# Editing a minibinder against a Rhodobium hydrogenase maturation protease

The target is a hydrogenase maturation protease from Rhodobium.

Target sequence: MLIIGVGHPMRGDDAAGPIAAERLADRGLDAIVLDGEGARLIHAWEGRDQIVVIDAADGGGPPGTVHVIDAAKEALSSGRFHYSSHAFGLAEAVETSRALGDLPPNFTIYAITGADFTLGKSLSPDVAAAVERVVERIAESAEKAEMP

Starting minibinder sequence: NIIDKVLKILLKKLEEAPEEEKEVIKLGIRMVIDFSVYVLEHGIEFDDKDILKIFEFALKKLEKNDKDSPEVKAFKKVIEILEEFLKNQ

Predicted starting complex, target first:
């Protein structure tokens, strides 16, 4: 299982993915931080069997709302969850891998609705709570997968 | 950036292509992805107008190793598709 925290660590709630990934790495899980540029995302997940992505989203509920998406089973619309300064971002990367036949067969996205993406801000309280819940959910899932 | 635009052009062409061309175009897309990662990792900047020159230089390097490799064929297809797109602008 490779965990990818997507976002900018210094842009408020866009740090949700990076902070979650860092906490999971501190627990000994295979977790990295990427800024959401699509080619680097594809390069990171190619040849993997199981991917977990944690990303901040704009919209889809109150701040701190967590959407769980099975990317292997449903197509990603680039307009549904858009929090990226990248023209070729997460949604484009997933659909490109699918079109190439290279999409990892187990692919989960945790999209956390953010409130404030201002440079220099820390996580908002509702997003910080959501990050903690997502981190625990992923860590518990990884522990159960290791138990025969 | 210009590489993102190239990828979008190639993906549209992949959808439209006859089945016998799809594997060559897919390999081309993978090679452009690898190029994009290389550029980003090394902090390489270039003018968008030079993209064809850069791709042709890369093709010449590939041809020195094996002129008939699948990679050479795929990258020739990438250049052809991009040239056609630019010609119709």

Every structure and outcome described here is a computed prediction, not a measurement.

1. The binder edit Ile9Thr + Leu11Tyr is predicted to be deleterious relative to the starting design. Both positions lie in helix 1, but only 11 makes a steady contact: leucine rests on target Thr96, and tyrosine also reaches target Glu95. Elsewhere, binder Lys8 and Arg30 lose hydrogen bonds to the target backbone, although Arg30 gains a salt bridge with target Glu46. Neither edit can be blamed alone, and the starting design remains the running best.

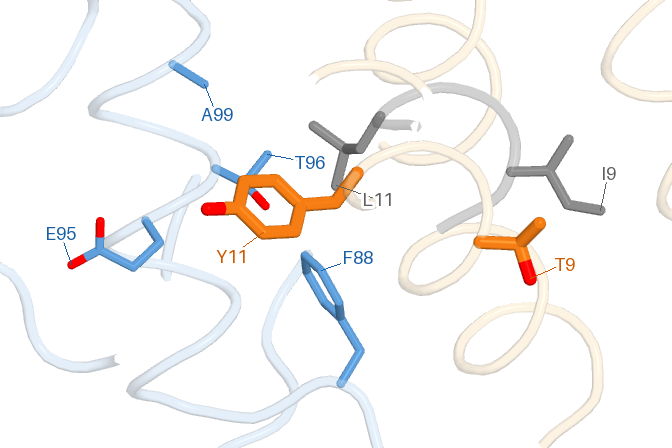
Leu11Tyr + Ile9Thr, with old side chains in gray, new ones in orange, and target Phe88, Glu95, Thr96 and Ala99 in blue. Only one of the repeated predictions is pictured each time, with dashes for its possible hydrogen bonds; the discussion ignores those that don't recur across predictions.

2. Lys26Thr + Arg30Trp + Ile33Arg, in helix 2, is predicted to be strongly deleterious. In the running best, Lys26 and Arg30 lie against target Leu100, Arg30 also bonds to that residue's backbone and pairs with target Asp102, and Ile33 meets target Ala39 and Ile42. The variant cannot be placed reliably on the target. Removing a salt bridge and bringing a charge to a nonpolar patch are both plausible causes.

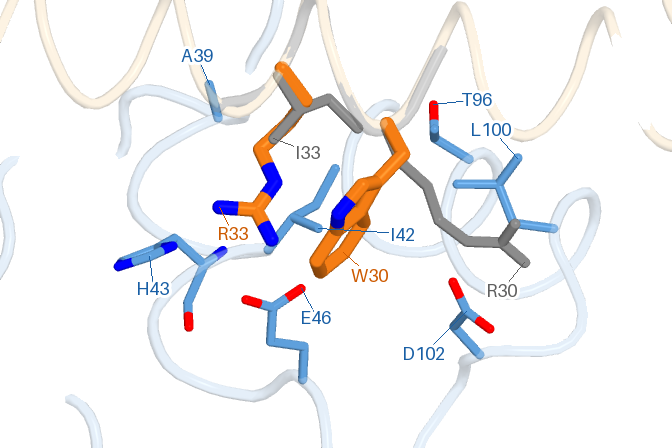
Ile33Arg + Arg30Trp, overlaid on the earlier design's pose, near target Ala39, Ile42, Leu100 and Asp102.

3. For Ile33Trp + Val37Tyr, the prediction is strongly deleterious. The original side chains sit a turn apart on helix 2 and together cover target Ala39, Arg40, Ile42 and His43. No dependable binding geometry emerges for the variant. Large aromatic rings may not fit where the binder lies so close to a target helix.

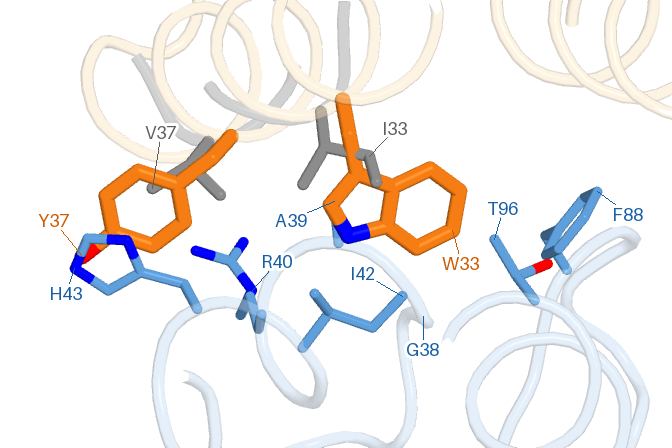
Ile33Trp + Val37Tyr beside target Ala39, Arg40, Ile42 and His43.

4. Lys26Gln + Arg30Tyr is predicted to be strongly deleterious. The binder's position becomes uncertain, so the new contacts around target Leu100 are unknown. Tyrosine cannot replace arginine's salt bridge with target Asp102, which may explain the loss, though the edit at 26 could contribute.

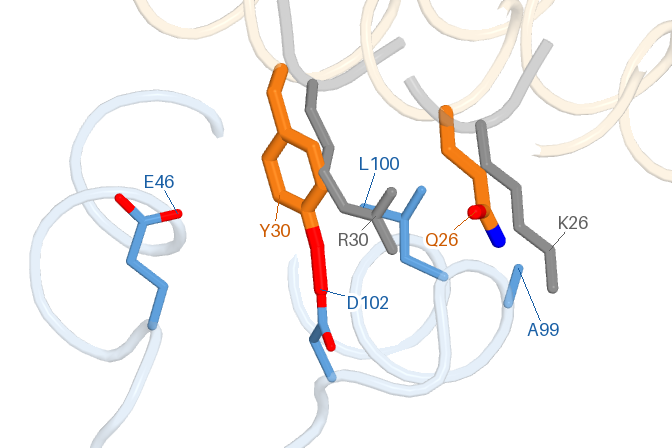
Arg30Tyr + Lys26Gln with target Glu46, Ala99, Leu100 and Asp102.

5. Asp4Glu + Lys8Leu + Ile51Val is predicted to be beneficial and becomes the running best. In helix 1, the longer Glu4 keeps its contact with target Phe88 and adds packing and a hydrogen bond with target His86, while staying near the like charge of target Glu37. Leu8 exchanges lysine's hydrogen bond to the backbone of target Ala87 for nonpolar contact with Ala87 and Phe88. Position 51, in helix 3, has no steady target contact. Fuller coverage of the target loop is the likely gain, but no single edit is isolated.

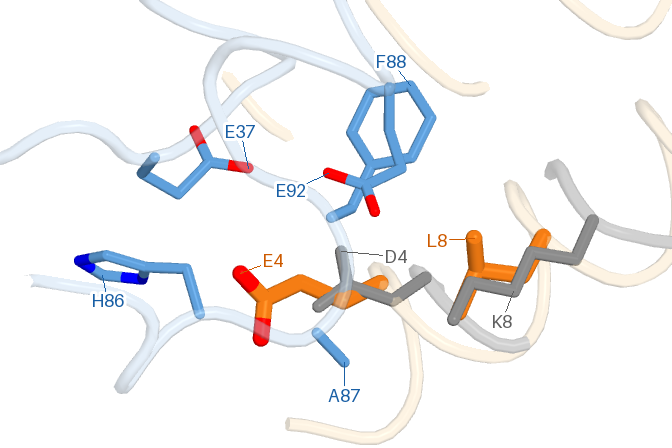
Asp4Glu + Lys8Leu beside target Glu37, His86, Ala87, Phe88 and Glu92.

6. Leu40Phe is predicted to be beneficial and is carried forward. At this helix 2 position, leucine touches target Glu37 and Arg40, whereas phenylalanine touches only Arg40. The gain belongs to this edit alone, perhaps because a flat ring offers a broader surface to the arginine side chain.

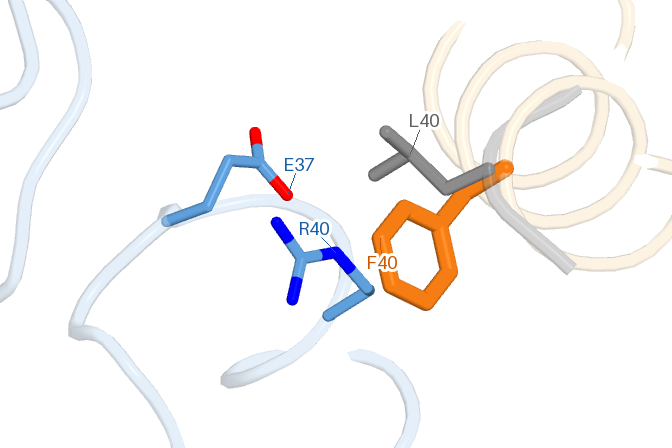
Leu40Phe next to target Glu37 and Arg40.

7. Val37Asp is predicted to be deleterious and is not kept. Valine fits against target Ala39, Arg40 and His43, but aspartate retains only His43 and forms no salt bridge with Arg40. Contacts also shift along helix 1, where binder Leu8 leaves target Ala87 and Phe88. The site appears to prefer nonpolar packing, even with a positive charge nearby.

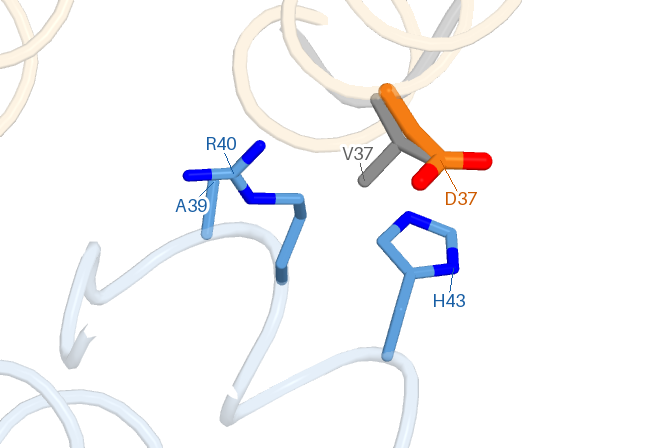
Val37Asp among target Ala39, Arg40 and His43.

8. With Lys26Tyr + Arg30Tyr, the predicted effect is strongly deleterious. As in round 4, no trustworthy arrangement of the complex is found. Both variants remove two long, positive side chains from beside target Leu100 and Asp102, and both put tyrosine at 30, so the two positions' roles remain entangled.

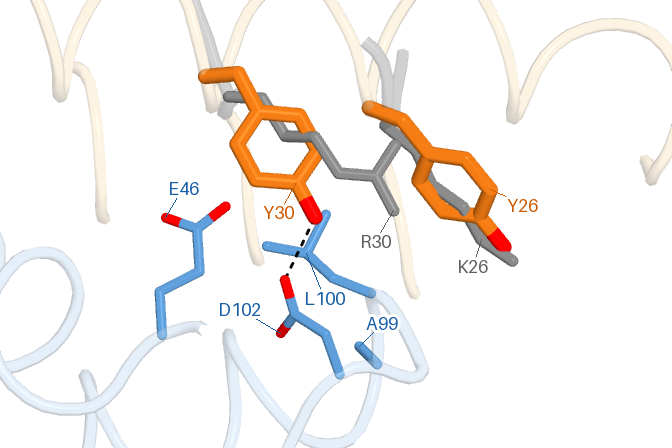
Arg30Tyr + Lys26Tyr with target Glu46, Ala99, Leu100 and Asp102.

9. Lys26Arg + Ile33Thr is predicted to be strongly deleterious. Arg26 preserves the contact with target Leu100 and adds a hydrogen bond to the backbone of target Ala99, but binder Arg30 stops packing against Leu100. The smaller, polar Thr33 keeps target Ala39 and loses Ile42. Weaker nonpolar packing along helix 2 probably outweighs the gains, which include new contacts from helix 1.

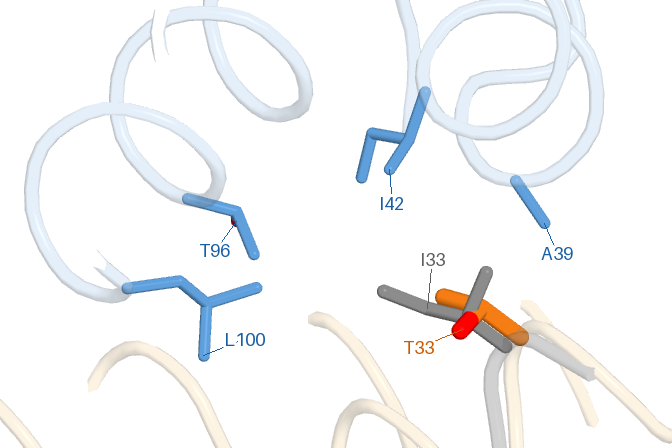
Ile33Thr near target Ala39, Ile42, Thr96 and Leu100.

10. The prediction for Glu4Trp + Lys26Val is strongly deleterious. The variant's placement is too uncertain to assign contacts. Tryptophan may disrupt the fit and hydrogen bond that Glu4 has with target His86, while valine may be too short to reach target Leu100 as Lys26 does.

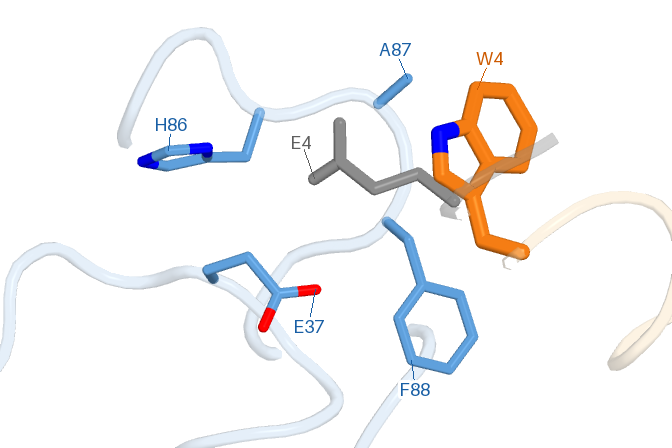
Glu4Trp beside target Glu37, His86, Ala87 and Phe88.

11. Leu11Tyr + Glu15Leu is predicted to be beneficial, and both edits join the running best. Leu11 only grazes target Thr96 and Ala99, whereas tyrosine lies against both and against Glu95. Position 15, also in helix 1, has no lasting target contact before or after. The ring may fill a gap, but it also appears in the deleterious pair of round 1. The difference could lie in the partner edits or in the changes adopted since.

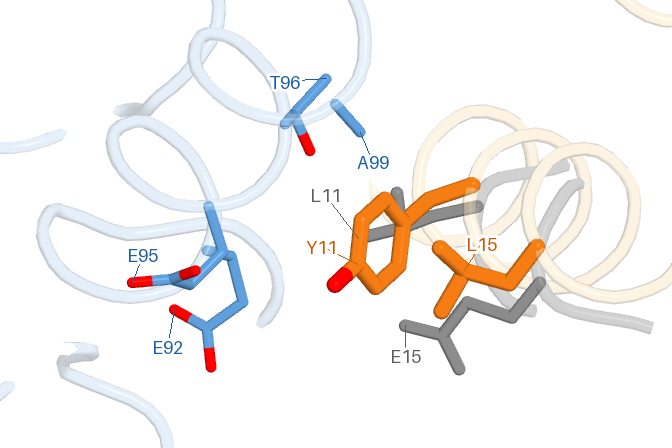
Leu11Tyr + Glu15Leu with target Glu92, Glu95, Thr96 and Ala99.

12. Ile33Val + Glu45Asn is predicted to be neutral and is not adopted. Valine keeps isoleucine's contacts with target Ala39 and Ile42, and binder loop position 45 makes no steady contact. Valine is about the size of the threonine in round 9, which suggests that nonpolar character matters at 33, although the accompanying edits differ.

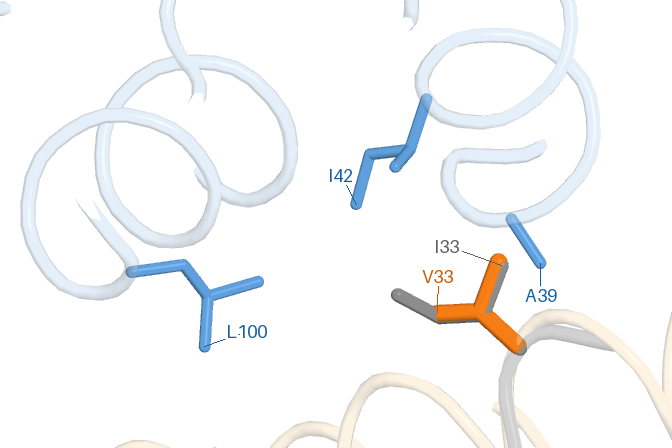
Ile33Val near target Ala39, Ile42 and Leu100.

13. Leu7Ser + Lys13Gln, in helix 1, is predicted to be strongly deleterious. Serine still touches target Phe88 but offers much less nonpolar surface than leucine, and position 13 has no regular partner on the target. Binder Arg30 also loses its hydrogen bond to the backbone of target Leu100 and gains a salt bridge with target Glu46. Position 7 is the likelier cause.

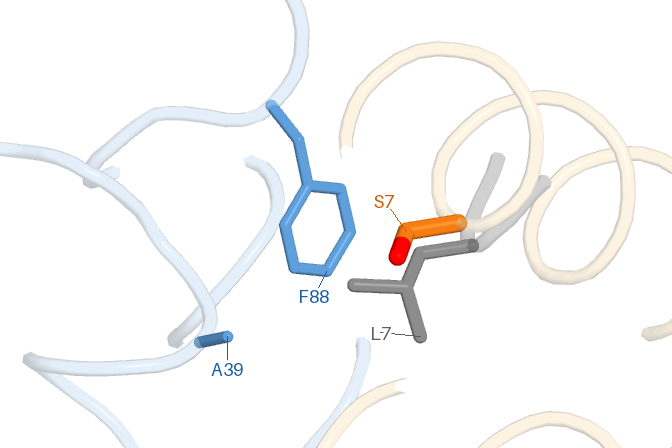
Leu7Ser beside target Ala39 and Phe88.

14. For Ile29Val + Val37Thr + Phe40Glu, the predicted result is strongly deleterious. Ile29 sits against target Leu100, which valine only brushes. Thr37 keeps target His43 but loses Arg40, and Glu40 touches Arg40 without forming a salt bridge. Binder Ile33 also loses target Ala39, and Arg30 shifts as in round 13. Together, the edits seem to thin the nonpolar face of helix 2.

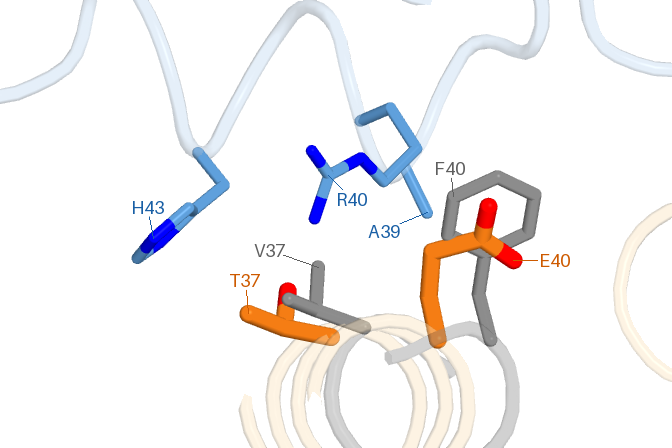
Val37Thr + Phe40Glu with target Ala39, Arg40 and His43.

15. Glu45Asn + Glu83Lys is predicted to be neutral, leaving the running best unchanged. These binder positions, in a loop and in helix 4, make no persistent target contact in either form, which probably explains why their charge matters little.

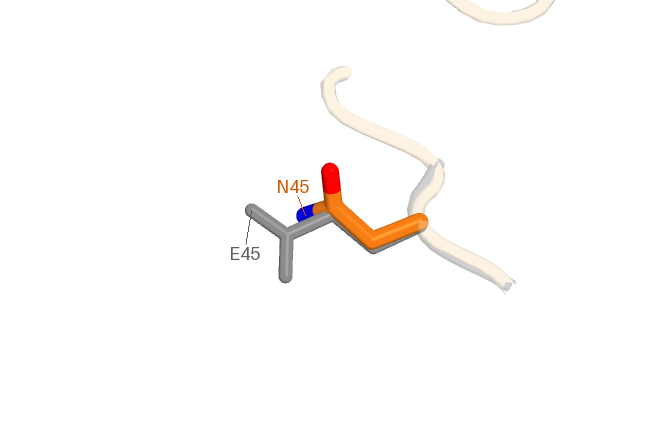
Glu45Asn, with no target residue near enough to be drawn.

16. Leu7Ser alone is predicted to be strongly deleterious, so the loss in round 13 does not require Lys13Gln. Serine again touches target Phe88, and binder Arg30 again trades its hydrogen bond to target Leu100 for a salt bridge with Glu46. A contact can thus persist yet apparently lose its value: a small polar side chain is probably a poor substitute for leucine against an aromatic ring.

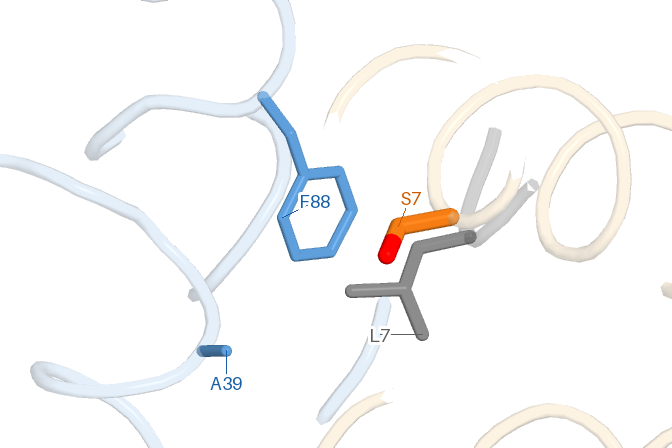
Leu7Ser with target Ala39 and Phe88.

The best design overall comes from round 11 and carries Asp4Glu + Lys8Leu + Leu11Tyr + Glu15Leu + Leu40Phe + Ile51Val. Together these edits are predicted to be strongly beneficial relative to the start, and the interface is modelled with confidence.

Final sequence: NIIEKVLLILYKKLLEAPEEEKEVIKLGIRMVIDFSVYVFEHGIEFDDKDVLKIFEFALKKLEKNDKDSPEVKAFKKVIEILEEFLKNQ

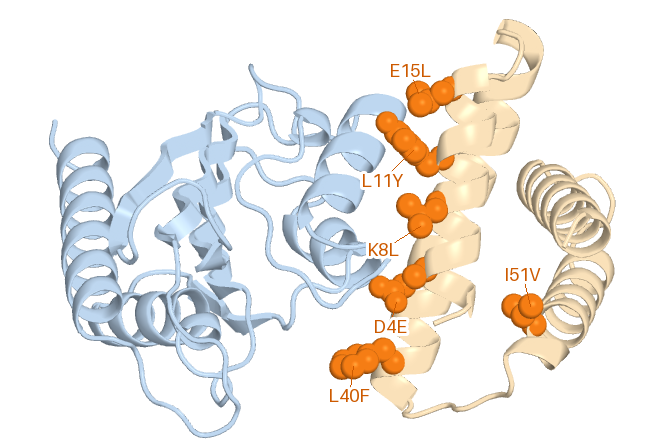
The whole final complex, with the target in pale blue, the binder in pale orange, and side chains that differ from the start as orange spheres.

The predictions favor a largely nonpolar face built from binder helices 1 and 2, with polar anchors at positions 4 and 30. On helix 1, Leu7 and Leu8 cover target Phe88, with the clearest evidence for Leu7. Glu4 hydrogen bonds to the backbone of target Ala87 and Phe88 in the final model. Tyr11 spans target Glu95, Thr96 and Ala99, and binder Leu14 also meets Ala99.

On helix 2, the favored arrangement surrounds target Leu100 with Lys26, Ile29 and Arg30, the last also pairing with target Asp102, although none of these three is edited alone. Position 33 suits isoleucine or valine against target Ala39 and Ile42. Position 37 suits a compact nonpolar side chain against target Arg40 and His43, and position 40 favors phenylalanine over leucine on Arg40.

The predictions argue most directly against serine at 7 and aspartate at 37. On the evidence of combined edits, they also disfavor large aromatic rings at 4, 26, 30, 33 and 37, and polar or charged replacements at 33 and 40. An acidic residue placed near target Arg40 is not expected to make up for the nonpolar packing it removes.